The target is a helix-turn-helix domain protein.

Target sequence: MINVAKLKATIIESGKTQVSLAKEMGMSKNTFNSKVNGRIGFSLDEVVALCEKLNICDSKSKCEIFLSQVSQKWEGVKSEVII

Starting nanobody sequence (numbered sequentially, not by an antibody scheme): QVQLQESGGGLVQAGGSLRLSCATSTHLSNIIMVAWFRQAPGKEREFVAVLVPLFDYTDYANSVKNRFTISRDNAKNTVYLQMNSLKPEDTAVYYCAASLLLRNYRRPSDYANWGQGTQVTVSS

Computed backbone of the complex, before any changes:
Amino acid sequence: MINVAKLKATIIESGKTQVSLAKEMGMSKNTFNSKVNGRIGFSLDEVVALCEKLNICDSKSKCEIFLSQVSQKWEGVKSEVII
Amino acid sequence: QVQLQESGGGLVQAGGSLRLSCATSTHLSNIIMVAWFRQAPGKEREFVAVLVPLFDYTDYANSVKNRFTISRDNAKNTVYLQMNSLKPEDTAVYYCAASLLLRNYRRPSDYANWGQGTQVTVSS
């Protein structure tokens, strides 16, 4: 699953906003926000475009951002803790 | 949409091996997630293994790690599940699933495309 916090941080570090990046990718800000927050999925071409536009080049960063297990840890370990 | 056809199921003795195949209707490079799920009688479908071709990434359920291997043959548009050291607990219908969207690969509901399933029965 997407690591939402890491993806948002990567967008900020690139000097872009969600609005500007959505425009570069040819989608509405509302659609992009839903995808960034993990409510709907990115297509293959959209993942490739994100990596190019955000300079996500190494395999470790790609997996940490797009294939994260972080939300499983929150759900599996501390179900009584609200964050 | 992607059509999926599983094959290679059957009856095997505990400790034995089987290889399942999942033929896809499109090149694997057009699919973002291909996974194996299994469902035993009276249980929910559970995650077994995933392949993410774009990142050459694989992951496994803890119960099958080091016994099962997911792999692919791009020329045949086919994904494989090699199952070694089989246990009676591995008895289930095995399903191939695919998504064209990057989603939670462990969740069955995040896959829009499913095969019909193939039965694997492991006798003791």
């Amino acid at each position: 699953m997407i690591n939402v916090a890491k993806l948002k941080a990567t967008i900020i570090e690139s000097g872009k906003t969600q609005v500007s990046l959505a425009k570069e990718m040819g989608m509405s800000k509302n659609t992009f926000n839903s995808k960034v927050n993990g409510r709907i999925g990115f297509s293959l071409d959209e993942v490739v475009a994100l990596c190019e536009k955000l300079n996500i080049c190494d395999s470790k960063s790609k997996c940490e951002i797009f294939l994260s297990q972080v939300s499983q840890k929150w759900e599996g370990v501390k179900s009584e803790v609200i964050i | 949409q992607v059509q999926l056809q599983e094959s290679g199921g059957g009856l095997v003795q505990a400790g034995g091996s089987l290889r399942l195949s999942c033929a896809t209707s499109t090149h694997l490079s057009n699919i973002i997630m291909v996974a194996w799920f299994r469902q035993a009688p009276g249980k929910e479908r559970e995650f077994v293994a995933v392949l993410v071709p774009l990142f050459d990434y694989t992951d496994y359920a803890n119960s099958v790690k080091n016994r099962f291997t997911i792999s692919r043959d791009n020329a045949k548009n086919t994904v494989y599940l090699q199952m070694n050291s089989l246990k009676p607990e591995d008895t289930a219908v095995y399903y191939c699933a695919a998504s064209l969207l990057l989603r939670n690969y462990r969740r069955p509901s995040d896959y829009a495309n499913w095969g019909q399933g193939t039965q694997v029965t492991v006798s003791s």

All structures and binding effects described here are predicted by computation, not measured in a laboratory.

What happens when the binder's CDR2 loop takes the replacement V to I at position 52?

Prediction: The replacement is computed to be unfavorable. I52 rests against the target's L67 just as V52 does, but the binder's Y105 loses its own contact with L67. The extra carbon gains no new partner and may crowd a spot that several binder side chains share. The starting design remains the current lead.

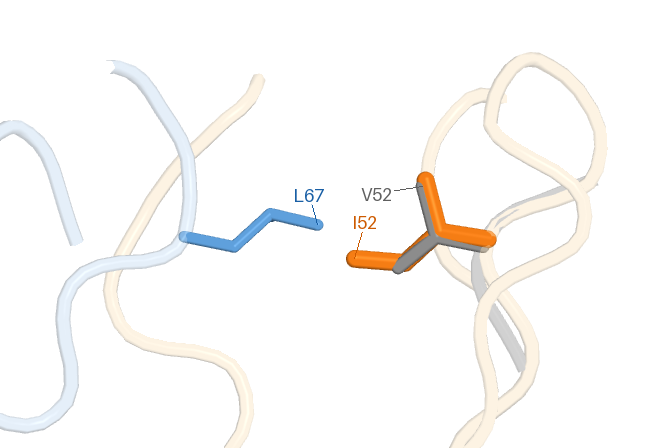
V to I at position 52 beside the target's L67, with the old side chain gray, the new one orange and target residues blue. Throughout, dashed lines are the polar contacts of just the one model drawn; a bond that most other predictions lack is treated as absent in the text.

How does a design fare with D to P at position 59 in CDR2 and N to L at position 104 in CDR3?

Prediction: The pair is computed to be strongly unfavorable, and no reliable binding pose emerges. In the current lead, D59 only grazes the target's Q69, while N104 lies against the target's M1. Proline restricts the backbone and leucine removes a polar group, so either could be responsible. Neither is kept.

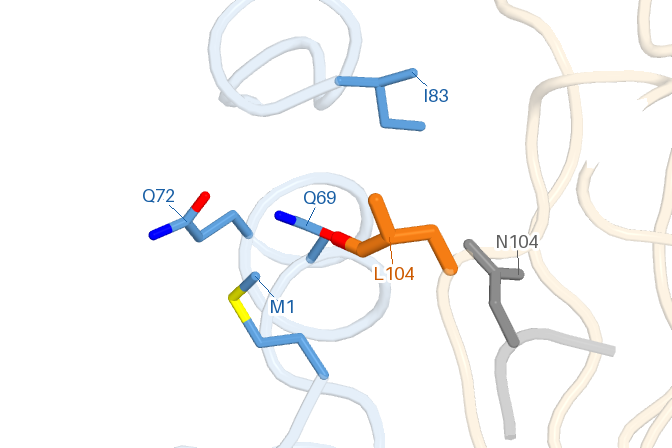
N to L at position 104, with the target's M1, Q69, Q72 and I83.

What follows from N to Q at position 30 in CDR1, together with Y to Q at position 57 in CDR2?

Prediction: This design is computed to be unfavorable and is set aside. Position 30 skims the target's L44 before and after, and Q57 keeps the tyrosine's contacts with the target's C63 and L67. A slim, polar amide may cover these largely nonpolar residues less well than a ring does, though the two replacements cannot be judged separately.

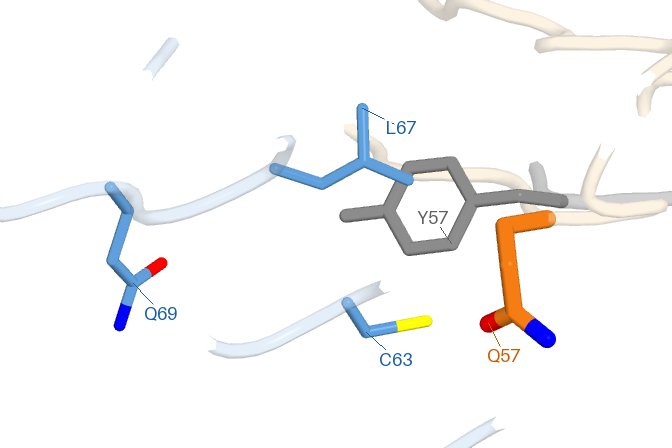
Y to Q at position 57, with the target's C63, L67 and Q69.

What is the effect of L to F at position 102 in CDR3?

Prediction: A large, unfavorable effect is computed, and the binder's placement becomes uncertain. In the current lead, L102 forms a backbone-to-backbone hydrogen bond with the target's F42 and nestles against its V47 and F66. Phenylalanine is also hydrophobic, but its rigid ring may be too bulky for this space. Leucine stays.

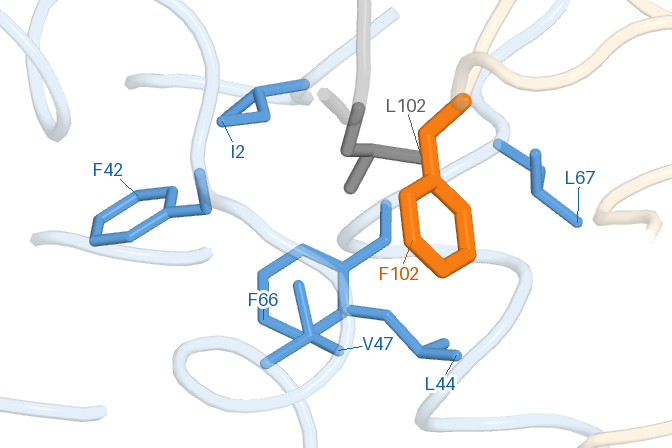
L to F at position 102, among the target's I2, F42, L44, V47, F66 and L67.

And what about L to I at position 102?

Prediction: Isoleucine is computed to be unfavorable, though less so than phenylalanine. It keeps the backbone bond to the target's F42 and the contact with F66, but trades V47 for I2. The binder's L101 also gains a contact with F42, and its R103 forms a backbone hydrogen bond with the target's M1. These gains do not translate into a better design, which suggests that leucine's particular shape matters. The current lead is unchanged.

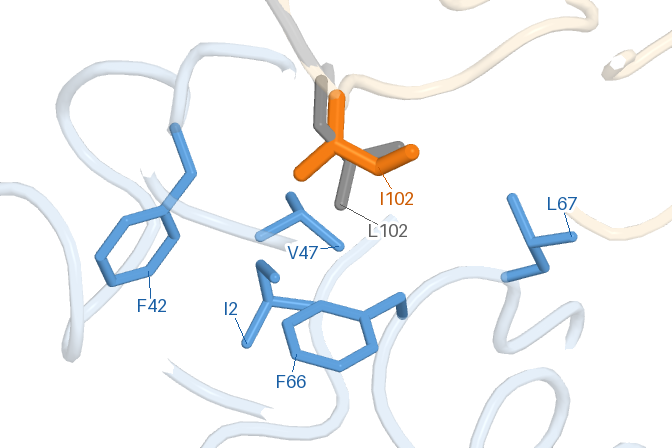
L to I at position 102, among the target's I2, F42, V47, F66 and L67.

How do two CDR3 replacements, L to G at position 101 and R to K at position 106, affect the design?

Prediction: Together they are computed to be highly unfavorable, leaving no dependable model of the complex. The binder's L101 normally covers the target's G41 and S43, whereas R106 only brushes the target's Q69. Glycine removes that cover and may loosen the loop next to L102. This is a plausible cause, but the lysine could contribute, and both are dropped.

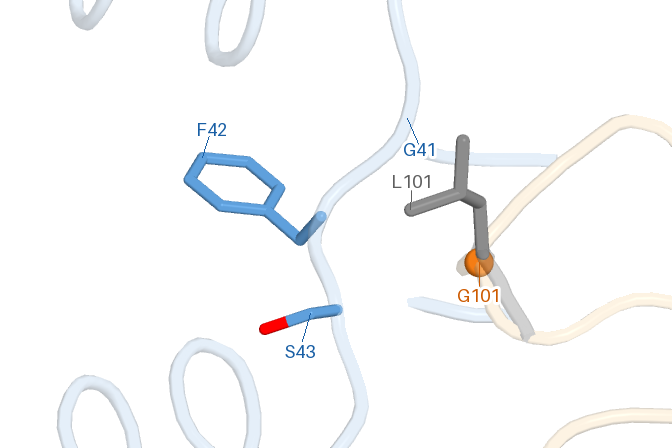
L to G at position 101, laid onto the earlier design's pose, with the target's G41, F42 and S43.

What does Y to N at position 57 do on its own?

Prediction: It is computed to be very unfavorable, with no convincing pose. The binder's Y57 lies across the target's C63 and L67, and asparagine is much shorter and more polar. Taken with the glutamine design, this suggests that the position needs the reach and broad surface of a ring. Tyrosine is retained.

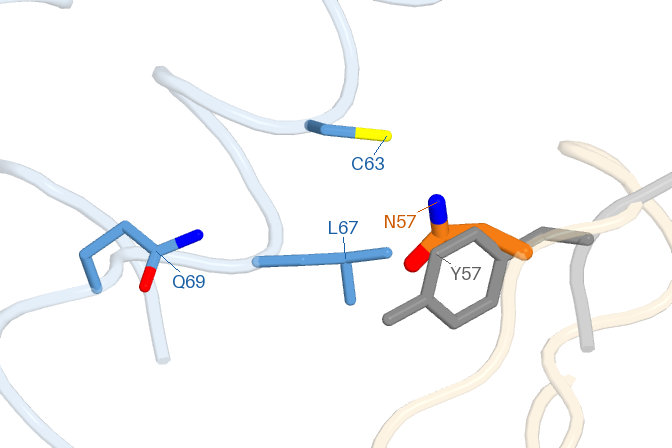
Y to N at position 57, with the target's C63, L67 and Q69.

What comes of R to G at position 106?

Prediction: The change is computed to be unfavorable and is not adopted. The binder shifts on the target, and position 106 goes from a glancing contact with the target's Q69 to an equally faint one with its W74. Such light contacts explain little, but glycine's flexibility may unsettle CDR3.

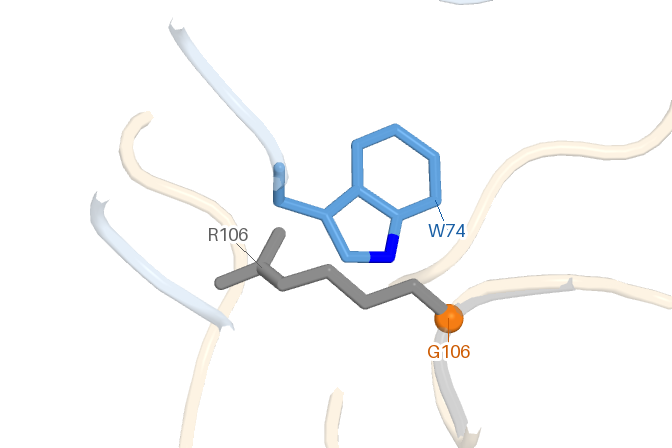
R to G at position 106, with the old binder laid onto the new pose and the target's W74 drawn.

How does the binder respond to N to V at position 104?

Prediction: Valine is computed to be strongly unfavorable, and the complex cannot be modelled with confidence. Because the binder's N104 touches the target's M1, a hydrophobic residue might seem a natural match. Yet both designs with one here fare badly, hinting that the loop or its surroundings prefer a small polar side chain. The starting design is still the current lead.

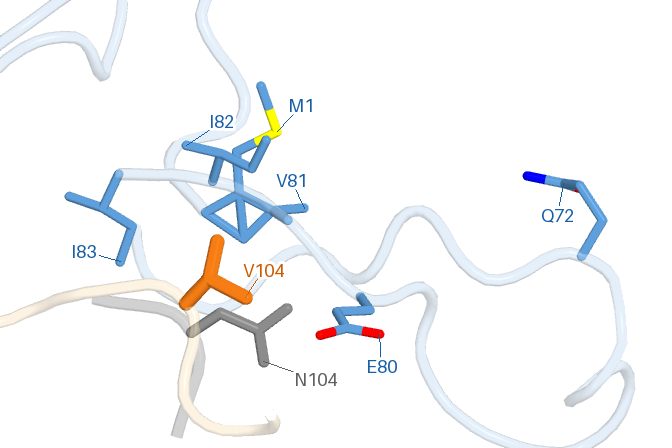
N to V at position 104, with the target's M1, Q72 and E80 through I83.

What results from D to E at position 59 combined with N to D at position 104?

Prediction: The combination is computed to be favorable and becomes the current lead. Where D59 hardly reaches the target's Q69, the longer E59 forms a hydrogen bond with it, as suits a carboxylate facing an amide. D104 keeps the contact with the target's M1. Elsewhere in the binder, R106 now settles against Q69, while Y105 leaves the target's L67. The new bond is an appealing explanation, but neither replacement is tested alone.

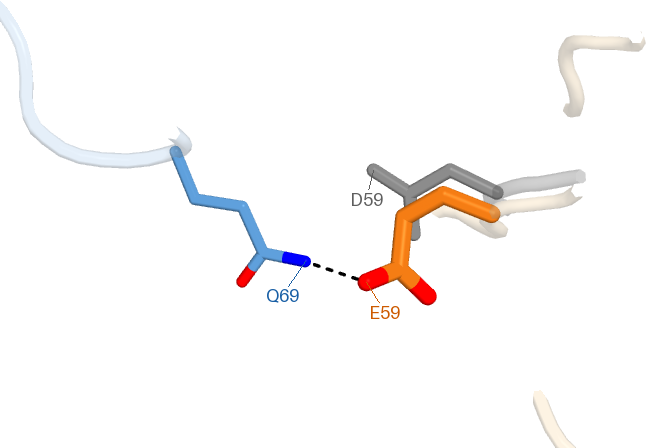
D to E at position 59, with the target's Q69.

With E59 and D104 in place, what is the effect of F to M at position 55 in CDR2?

Prediction: The effect is computed to be large and unfavorable. The binder's F55 spans the target's V47, K62, F66 and L67, and methionine reaches all of them except V47. The binder's Y105 regains L67 without making up the difference. A broad, rigid ring probably fills this space between target helices better than a flexible chain, and F55 stays.

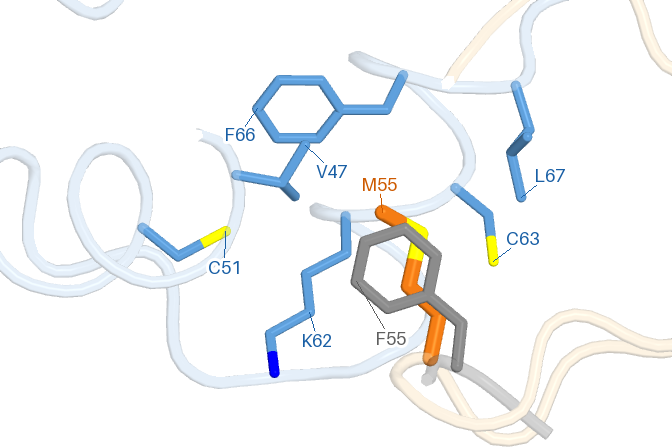
F to M at position 55, among the target's V47, C51, K62, C63, F66 and L67.

What happens with R to K at position 107 in CDR3?

Prediction: This replacement is computed to be roughly neutral. Neither side chain has a lasting contact with the target. Two contacts elsewhere lapse, from the binder's I32 to the target's V47 and from the binder's R106 to the target's Q69, with no clear cost. The current lead keeps R107.

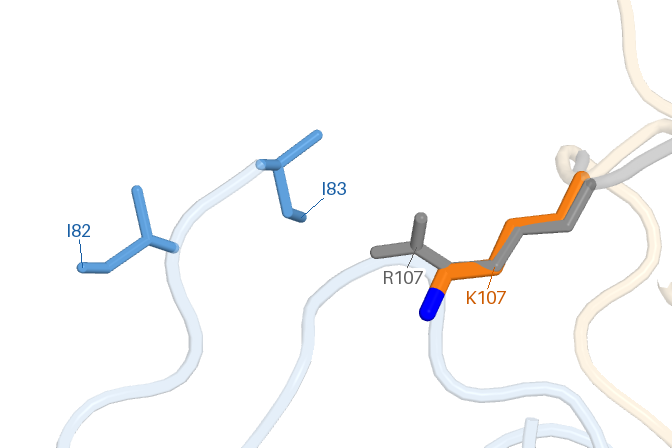
R to K at position 107, with the target's I82 and I83.

How does a design with Y to W at position 105 in CDR3 compare with the current lead?

Prediction: It is computed to be markedly unfavorable and is discarded. The binder's Y105 now only skims the target's M1 and Q69, whereas tryptophan presses against the target's L67. That added contact does not explain the loss. The larger ring may strain CDR3 or intrude where V52, F55 and Y57 already meet L67.

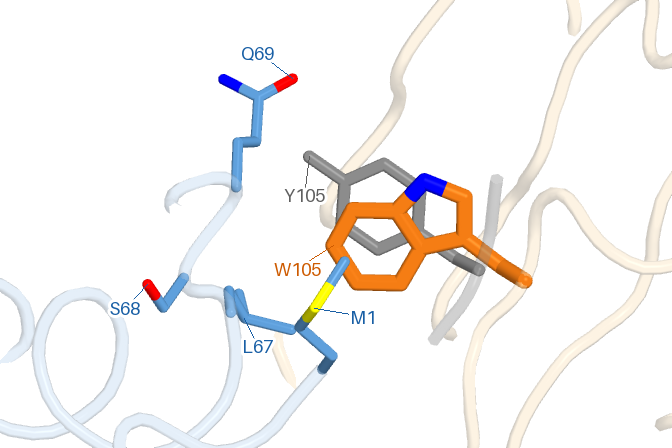
Y to W at position 105, with the target's M1, L67, S68 and Q69.

What about R to Q at position 107?

Prediction: Removing this positive charge is computed to be essentially neutral. Like arginine and lysine, glutamine makes no persistent contact with the target, so the position appears to tolerate different long, polar side chains. The current lead stands.

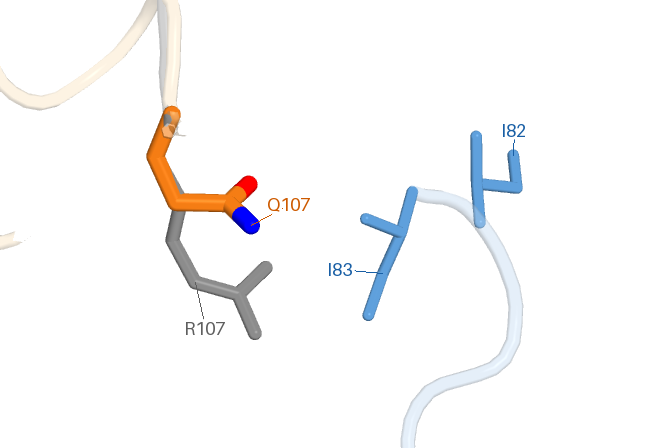
R to Q at position 107, with the target's I82 and I83.

What follows from Y to R at position 105?

Prediction: Arginine is computed to be unfavorable. In place of tyrosine's light contacts, it hydrogen-bonds to the target's backbone at L67 and S68 and lies against L67. However, the binder shifts, its Y57 and E59 lose their hydrogen bonds to the target's Q69, and its R106 loses contact with that residue too. The new bonds seem a poor exchange for the cluster around Q69, and Y105 is kept.

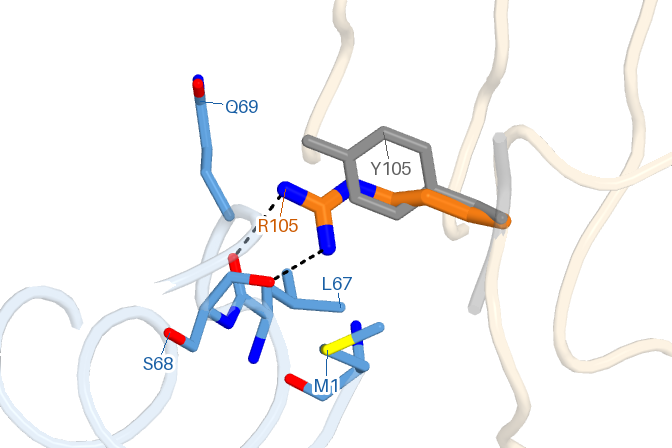
Y to R at position 105, with the target's M1, L67, S68 and Q69.

How does the design fare with L to V at position 54 in CDR2 and L to S at position 101 in CDR3?

Prediction: These replacements are computed to be highly unfavorable, and no trustworthy pose is found. The binder's L54 sits on a hydrophobic helix face formed by the target's L44, V47 and V48, while its L101 covers the target's G41 and S43. Shortening both probably removes too much packing, though their shares of the loss are unknown. Both leucines stay.

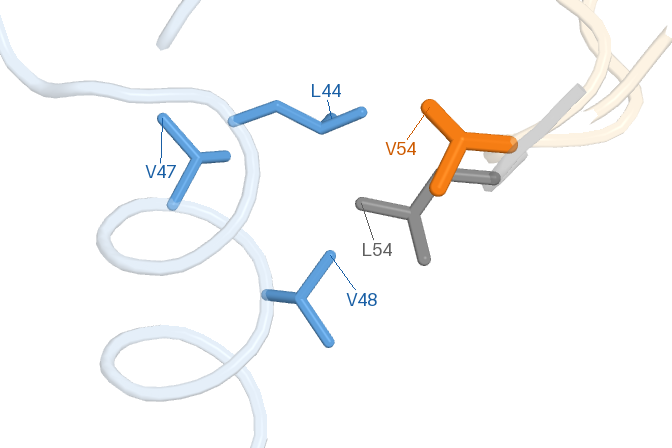
L to V at position 54, with the target's L44, V47 and V48.

What is the effect of L to K at position 100 together with D to N at position 104, both in CDR3?

Prediction: The result is computed to be unfavorable, so the current lead holds. Position 100 remains at the fringe of the target's F42, S43 and L44, and the restored N104 still touches the target's M1. Farther away, the target's Q69 loses its hydrogen bond with the binder's Y57 and its contact with R106. Either replacement could be behind this, so it does not establish that D104 is better than N104.

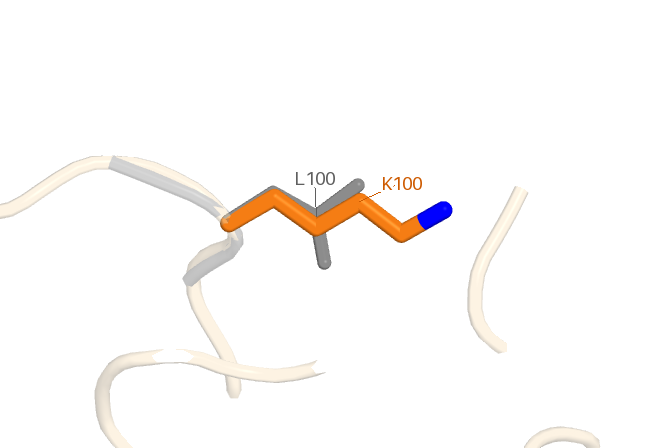
L to K at position 100, with no target residue near enough to be drawn.

What does L to A at position 100 do by itself?

Prediction: Alanine is computed to be unfavorable and is not carried forward. It has the same marginal contacts as leucine with the target's F42, S43 and L44, but the binder's R106 again comes away from the target's Q69. Since both designs lacking L100 show this loss, the leucine may help hold CDR3 in shape.

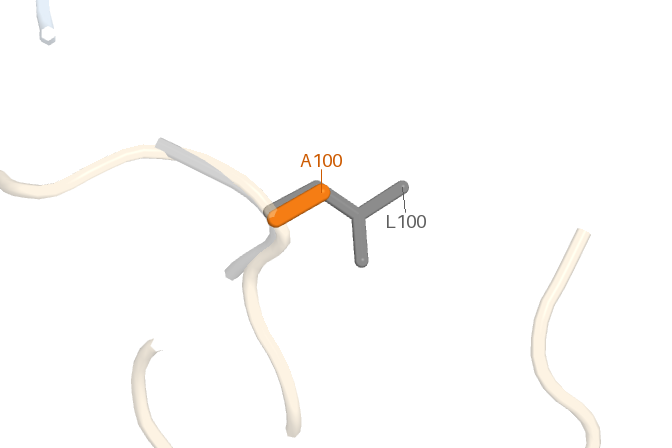
L to A at position 100, where no target residue lies close enough to be shown.

How does the binder respond to I to F at position 32 in CDR1?

Prediction: The replacement is computed to be favorable, and this design becomes the current lead. F32 preserves isoleucine's contacts with the target's L44 and V47 and extends to the target's S43. There appears to be room at the start of this helix for a ring to cover more surface.

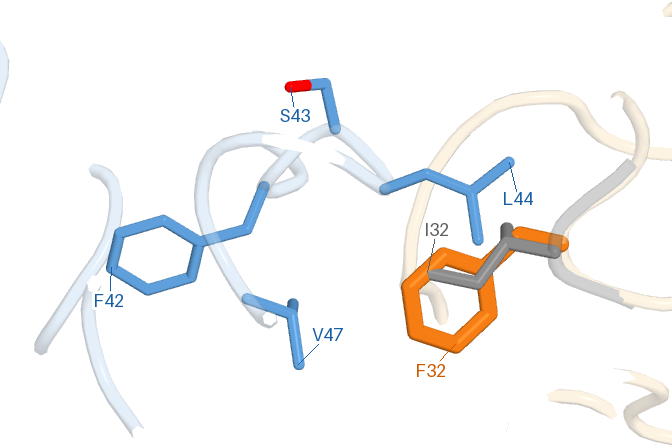
I to F at position 32, with the target's F42, S43, L44 and V47.

The best design overall carries I to F at position 32, D to E at position 59 and N to D at position 104. It is computed to be far more favorable than the starting design, although its interface is predicted with only moderate confidence.

Its sequence is: QVQLQESGGGLVQAGGSLRLSCATSTHLSNIFMVAWFRQAPGKEREFVAVLVPLFDYTEYANSVKNRFTISRDNAKNTVYLQMNSLKPEDTAVYYCAASLLLRDYRRPSDYANWGQGTQVTVSS

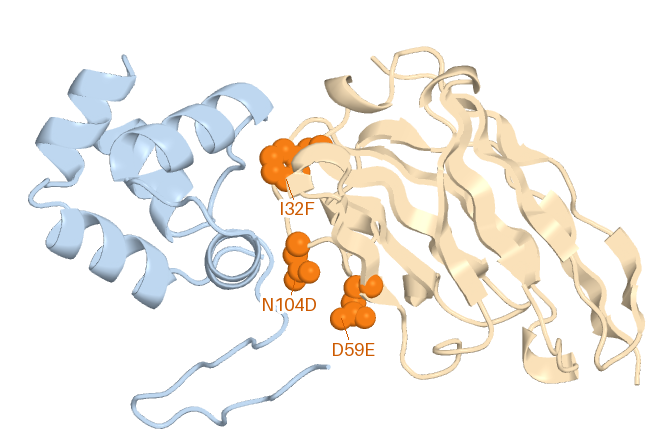
The whole final complex, with the target pale blue, the binder pale orange and the side chains that differ from the start as orange spheres.

For this target, the predictions favor well-fitted hydrophobic side chains over L44, V47, V48, F66 and L67. On the binder, that means phenylalanine at 32 and 55, leucine at 54, a compact valine at 52, and tyrosine at 57 across the target's C63 and L67. In CDR3, they favor leucine at 102, bonded backbone to backbone with the target's F42, and leucine at 101 over its G41 and S43. The evidence for L54 and L101 comes only from paired replacements.

At the polar edge, the predictions favor keeping the binder's Y57, E59 and R106 gathered around the target's Q69, with a small polar residue at 104 beside the target's M1. L100 and Y105 appear worth keeping despite their faint contacts, while position 107 accepts lysine or glutamine.

The predictions argue against giving up the rings at 55 and 57, enlarging or reshaping L102, placing hydrophobic residues at 104, and introducing glycine into CDR3 at the positions tried. They also caution against valuing new contacts for their own sake, since those made by tryptophan or arginine at 105 come with a weaker predicted design.